Interviewer: The target is a eukaryotic tRNA(His) guanylyltransferase: MAKSMYEYVKTFEIPDVICPNTWIIVRIDGKTFHKLVDVHKFKKPNDERGLNLMNKAAKTVLKELHDIIFAYGQSDEFSFIFDRNTKLYNRRQSKILTNVCSLFTSSFVFFWKNYFPDDDLQYPPSFDGRVISIPTNKNLRDYLSWRQTDCHINNLYNTTFWALVQQKGSTPKEAEERIRDTVSAEKNEILFSEFNINYNNVEQQFRKGTFIIRNKVHKQMVTLDDFIEEEKGLYISFCDIIGNKLWKQNPHILGED

The starting minibinder is: GDEEEKETGAFLQAWLGVSPEKIEKVLKGVKQLKAVPDDDEAVYEVFKKFSVYELFYIFIILRNTSGDNEKLVEMIMDYIQN

The two are predicted to dock like this:
Amino acid sequence: MAKSMYEYVKTFEIPDVICPNTWIIVRIDGKTFHKLVDVHKFKKPNDERGLNLMNKAAKTVLKELHDIIFAYGQSDEFSFIFDRNTKLYNRRQSKILTNVCSLFTSSFVFFWKNYFPDDDLQYPPSFDGRVISIPTNKNLRDYLSWRQTDCHINNLYNTTFWALVQQKGSTPKEAEERIRDTVSAEKNEILFSEFNINYNNVEQQFRKGTFIIRNKVHKQMVTLDDFIEEEKGLYISFCDIIGNKLWKQNPHILGED
Amino acid sequence: GDEEEKETGAFLQAWLGVSPEKIEKVLKGVKQLKAVPDDDEAVYEVFKKFSVYELFYIFIILRNTSGDNEKLVEMIMDYIQN
Repeated sequence: MAKSMYEYVKTFEIPDVICPNTWIIVRIDGKTFHKLVDVHKFKKPNDERGLNLMNKAAKTVLKELHDIIFAYGQSDEFSFIFDRNTKLYNRRQSKILTNVCSLFTSSFVFFWKNYFPDDDLQYPPSFDGRVISIPTNKNLRDYLSWRQTDCHINNLYNTTFWALVQQKGSTPKEAEERIRDTVSAEKNEILFSEFNINYNNVEQQFRKGTFIIRNKVHKQMVTLDDFIEEEKGLYISFCDIIGNKLWKQNPHILGED
Repeated sequence: GDEEEKETGAFLQAWLGVSPEKIEKVLKGVKQLKAVPDDDEAVYEVFKKFSVYELFYIFIILRNTSGDNEKLVEMIMDYIQN
């Protein structure tokens, strides 16, 4: 087909190609998710229905976008890690971001009733996202470690906060003042001494978040000691991703820098 | 070494938004921990001077720099989680 005389208008598109030989991460975050939680009366500190719906939406994204090798999610967020050599959408930031975000959000809405069968969705929730370009395997591991450490810190805080509010009659203000600026050991002591809760017995889904990975990466099987399910070539696990064990068992996931 | 530590600190500052003041405190913490005798109680006394996120930044620096840091890295992970 002959080129149009108007084809020059393509030059007005904003250049947004992500540098080759970098890890591409898309992180999706729930927009005003506390409102969704409050309106739909999610269990506090954690509602497994909401987390499982997040996981269902993430699995749907991985099933559609094969260049994603693994994902990590916690709370109202999910990070998707693309194969370092991906050429998907010519590595355009806008195309990658909008396709991940759109599919995740539509899947969350589409599957809502499967996880909340007694509750109608009261308004259209949305997720926003960002693209992160990461130059090295060390930086990628630092990113993943950051997100899972954040999961631990926030879940320990929320577990302690809601134990004080729900079981000891503290007001939200009193609970916050008591645990603000405390370290993990102090929160664990409150949980143990006042509520007989050993934090290490709290469900791993809540403490660690969810790791989703293809059972085969670069034509090699992935070894996970304690995945909770396998679905259509995806392992789902609440495993540690901060320590070396996962990465030493599976050096092919990240490969060589 | 000191150069690798500063490079990781600059990464934390630029990418994660860690303030220059906090990076300076964290780098001093790394040096303190490397100078402490092989005594778990002495190491834990240093940990108490830092918030959980500051200890996480120290952890990232130690994991990404050369040297025999494996024990300190494991101790920090355990301390943060317990």

Designer: All structures and binding outcomes here are predictions from modelling, not measurements.

Interviewer: What happens with W15Y/I60L, in the binder's first and fourth helices?

Designer: Computed binding goes up sharply. Binder W15 rests against target I132; tyrosine keeps that contact, reaches I134 and hydrogen-bonds to the backbone of S133. Its ring and hydroxyl seem suited to a strand offering both greasy side chains and backbone partners. Binder L60 lies against target D142, as isoleucine does, and binder F11, N64 and Q81 gain contacts. Neither mutation can take sole credit, and this mutant becomes the parent.

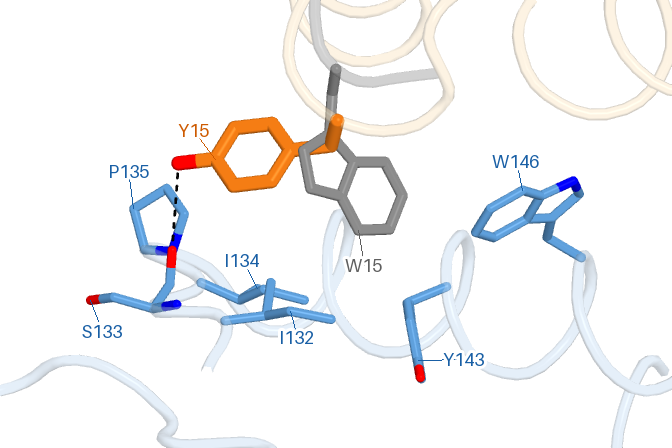
W15Y beside target I132, S133 and I134, with the old side chain gray, the new one orange and target residues blue. Each close-up shows one of several predicted models, with close polar atoms joined by dashes; the discussion ignores those that don't recur across predictions.

Interviewer: And V52D, in helix 4?

Designer: Computed binding goes up. Valine meets only target I153, whereas aspartate also touches V183 and hydrogen-bonds to the backbone and side chain of S184. The carboxylate probably helps by using polar partners that valine cannot. D52 is carried forward.

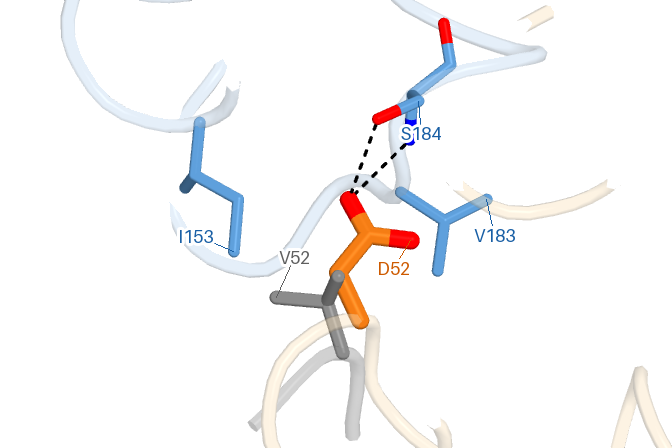
V52D with target I153, V183 and S184.

Interviewer: How does N64Y, further along that helix, fare?

Designer: It sends computed binding far down. The parent's asparagine sits against target K138 and hydrogen-bonds to D142. A bulky ring may not fit there, but the mutant cannot be placed reliably, so that is conjecture. The parent stays.

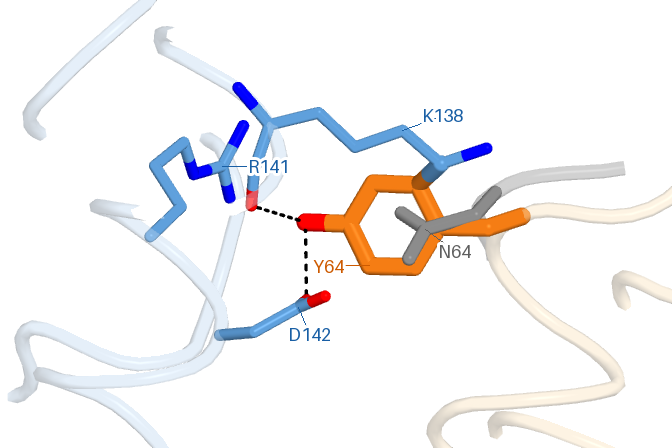
N64Y near target K138, R141 and D142.

Interviewer: What about D52Y/L60Y, both in helix 4?

Designer: Computed binding drops steeply. Large rings replace the aspartate that bonds to target S184 and the leucine beside target D142. Crowding is plausible, but the modelled arrangement is too uncertain to show new contacts, and either mutation could be responsible. Neither is kept.

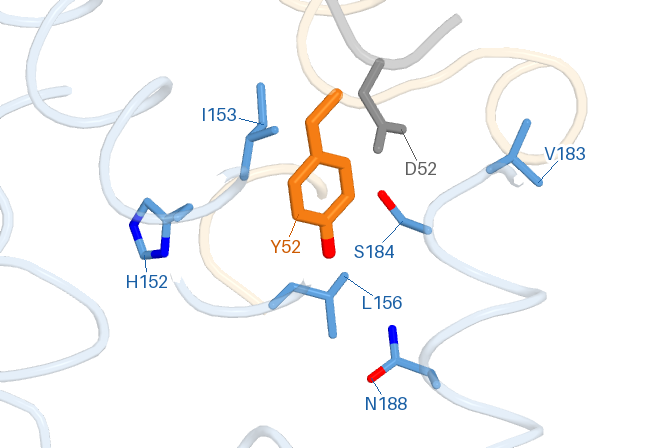
D52Y among target I153, V183 and S184.

Interviewer: Suppose we pair a loop mutation with one in helix 5, F50L/M77I?

Designer: Computed binding goes down a long way, so the parent stands. The local contacts do not explain it: binder position 50 grazes target V183 either way, and position 77 stays against target I242. Elsewhere, the binder's tail gains contacts, while its F11 loses target D142 and its Y15 loses target I132 and the S133 bond. That could reflect a shift in how the binder sits.

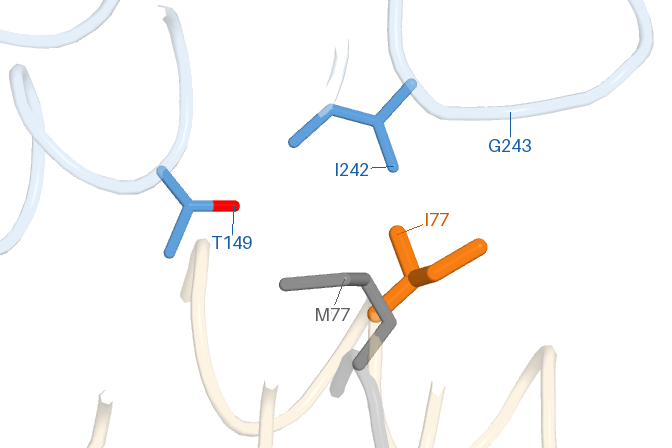
M77I beside target T149, I242 and G243.

Interviewer: What does F11Q do in helix 1?

Designer: It brings a large fall in computed binding. Phenylalanine lies across target N139 and D142, while glutamine only brushes N139. Binder Y15, a helical turn away, also loses target I132 and its bond to S133. The ring may help seat this whole stretch of helix, and it stays.

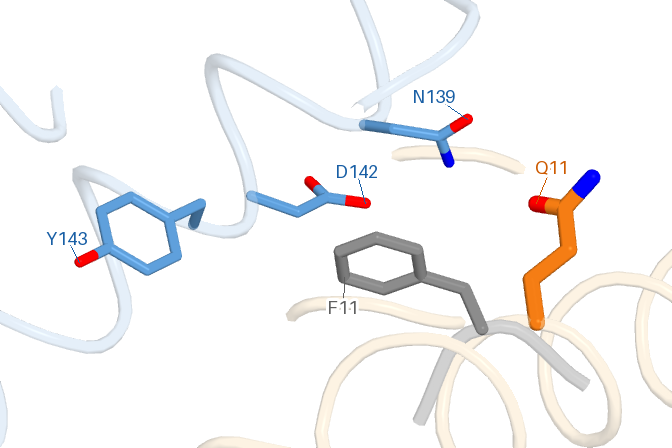
F11Q with target N139, D142 and Y143.

Interviewer: And F11W?

Designer: Computed binding goes down, though less than with glutamine. Tryptophan meets target N139 and D142 just as the parent does, so the contacts leave the loss unexplained. Perhaps the larger ring fits less comfortably. The parent keeps F11.

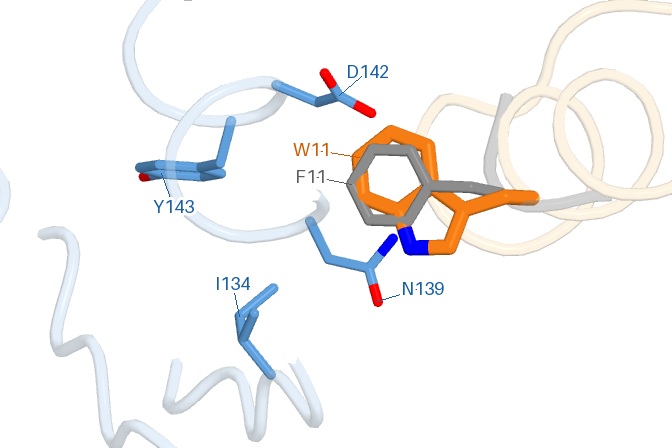
F11W near target I134, N139, D142 and Y143.

Interviewer: What comes of F11Y/Q81A, at opposite ends of the chain?

Designer: Computed binding falls heavily, and both are set aside. Tyrosine holds no stable contact in place of phenylalanine's with target N139 and D142. Alanine gives up glutamine's glancing contacts with target H152, K208, D240 and I242. Hydrogen bonds from binder Y15 to target S133 and binder N82 to target N188 also disappear. The added hydroxyl may be hard to accommodate, but this pair cannot isolate its effect.

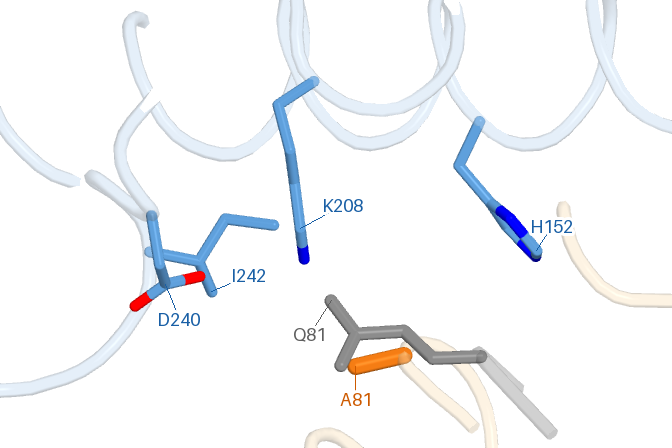
Q81A with target H152, K208, D240 and I242.

Interviewer: How about Y15V/R63W, in helices 1 and 4?

Designer: Down goes computed binding, by a wide margin. In the parent, R63 forms a salt bridge with target D142 and hydrogen-bonds to S145 and the I242 backbone, despite the target's positive R141 nearby. Tryptophan lacks that charge, and valine lacks tyrosine's reach toward target S133. Either loss could matter, but there is no dependable structure of the mutant to examine. The parent is unchanged.

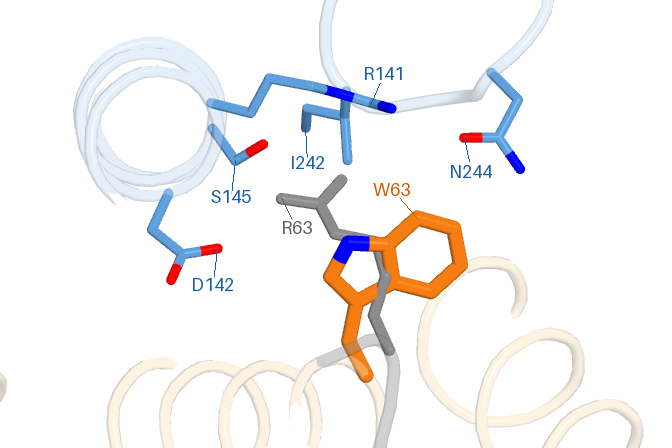
R63W among target R141, D142, S145 and I242.

Interviewer: What is the result of Q81F, in helix 5?

Designer: Computed binding goes up. Where glutamine only skims the surface, phenylalanine settles against target T149, H152 and I242. Covering that patch with a nonpolar ring probably outweighs the lost hydrogen bond between binder N82's backbone and target N188. This mutant is the new parent.

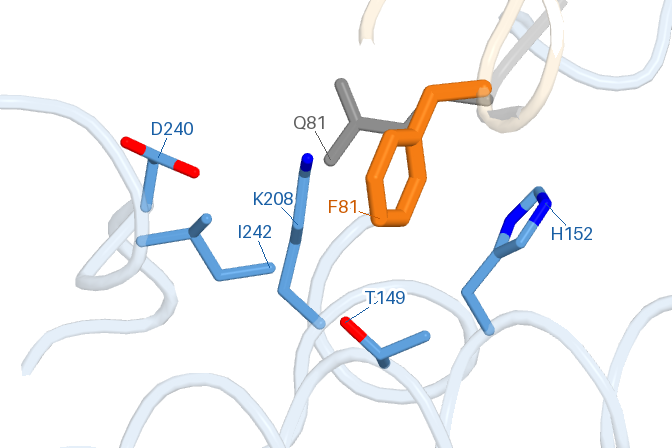
Q81F beside target T149, H152 and I242.

Interviewer: And next door, I80L?

Designer: Computed binding is essentially unchanged. The binder's backbone here hydrogen-bonds to target H152 and S184, and with leucine the H152 bond remains. A position that works through its backbone may care little about so similar a side chain. The parent retains I80.

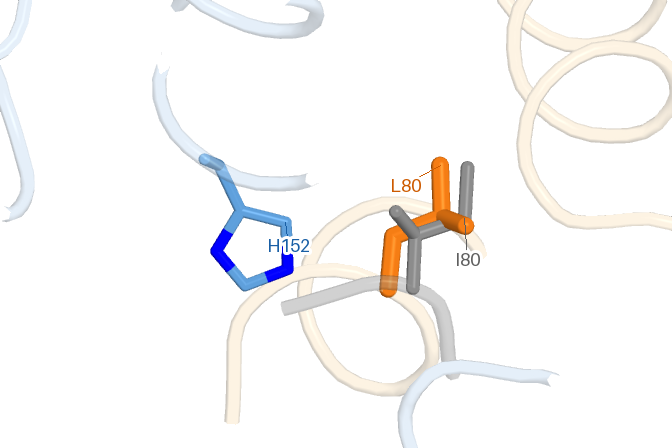
I80L next to target H152.

Interviewer: Back in helix 4, what does L60Q give?

Designer: A steep decline in computed binding. Glutamine touches target D142 as leucine does and even adds a hydrogen bond to its backbone, so the contacts alone do not account for it. Taking an amide out of water may cost more than that bond repays. Leucine stays.

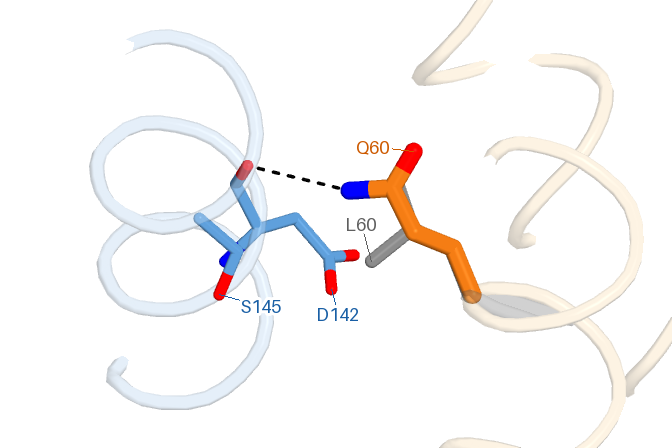
L60Q with target D142 and S145.

Interviewer: What if helix 1 carries F11K?

Designer: Computed binding goes far down, and the mutation is dropped. Lysine makes no salt bridge with target D142, which phenylalanine touches, and hardly reaches N139. Binder Y15 also trades target I132, S133 and I134 for P135, suggesting that the helix slips without the ring.

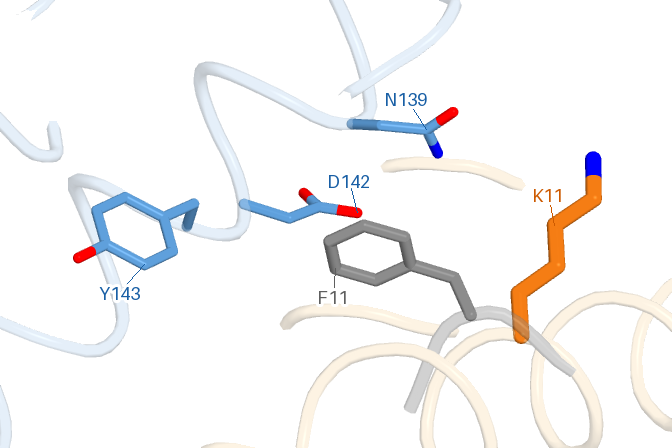
F11K near target N139, D142 and Y143.

Interviewer: How does Y53M/N64H, in helix 4, compare with the parent?

Designer: Its computed binding is lower. Methionine preserves tyrosine's contact with target I153 but loses the hydrogen bond to D150. Histidine keeps asparagine's bond to target D142 and leans on K138 and D142, while binder D52 fits less closely against target S184. The missing hydroxyl is a plausible cause, though the mutations are not separated. Neither is carried forward.

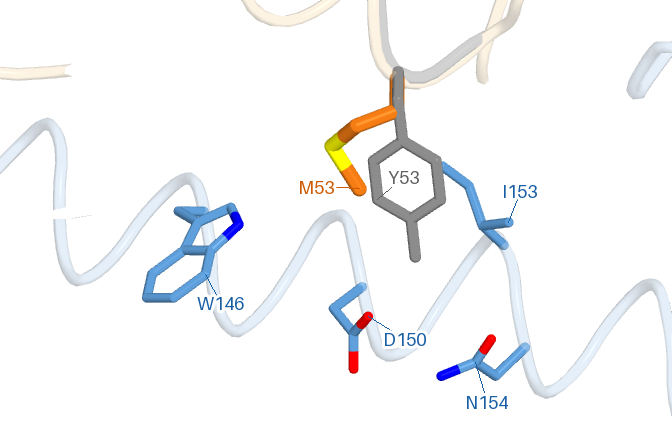
Y53M among target W146, D150, I153 and N154.

Interviewer: And F11L, in helix 1?

Designer: Computed binding goes down, so F11 remains. Leucine loses target D142 and only grazes N139, and binder Y15 lets go of target I132 and S133. Leucine and tryptophan cost less than glutamine or lysine, which suggests that hydrophobicity helps here and that phenylalanine's shape adds something more.

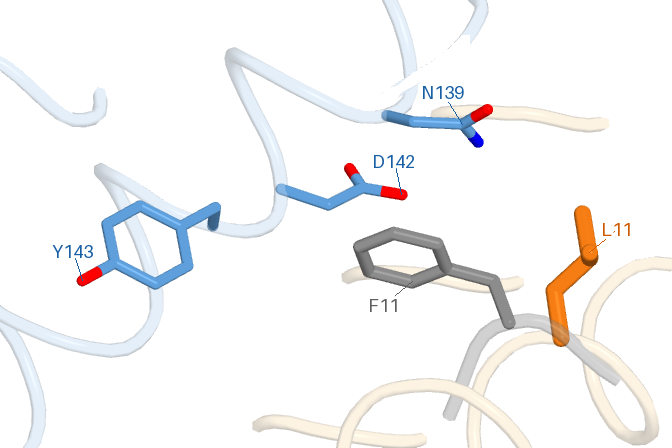
F11L beside target N139, D142 and Y143.

Interviewer: Which design ranks highest overall?

Designer: The one carrying W15Y/V52D/I60L/Q81F. Its computed binding is far above that of the start, and its interface is predicted with confidence: GDEEEKETGAFLQAYLGVSPEKIEKVLKGVKQLKAVPDDDEAVYEVFKKFSDYELFYIFLILRNTSGDNEKLVEMIMDYIFN

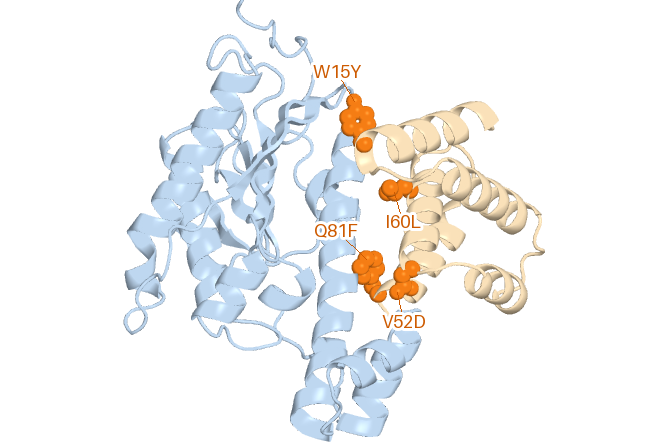
The whole final complex, with the target pale blue, the binder pale orange and side chains that differ from the start as orange spheres.

Interviewer: So what does this target want from a binder?

Designer: The predictions favor a helix 4 that combines hydrophobic packing with well-placed polar groups. Binder F56 covers target S145, W146 and T149, and binder F59 meets target I242, though neither is varied here. Position 60 prefers leucine to glutamine. Around them, the favored design has aspartate at 52 for target S184, tyrosine at 53 for target D150, and arginine at 63 and asparagine at 64 for target D142. The evidence for 53 and 63 comes only from paired mutations.

In helix 1, the predictions favor phenylalanine at 11, accompanied by Y15 along the target strand from I132 to I134 and L16 on target W146. In helix 5, they favor a nonpolar ring at 81 against target T149, H152 and I242, with binder M77 also on I242, while position 80 accepts isoleucine or leucine.

They argue against polar or charged replacements at binder position 11, tyrosine at 64, and the paired tyrosines at 52 and 60. An extra hydrogen bond is not enough by itself: computed binding goes up with V52D but sharply down with L60Q, so each polar group has to suit its surroundings.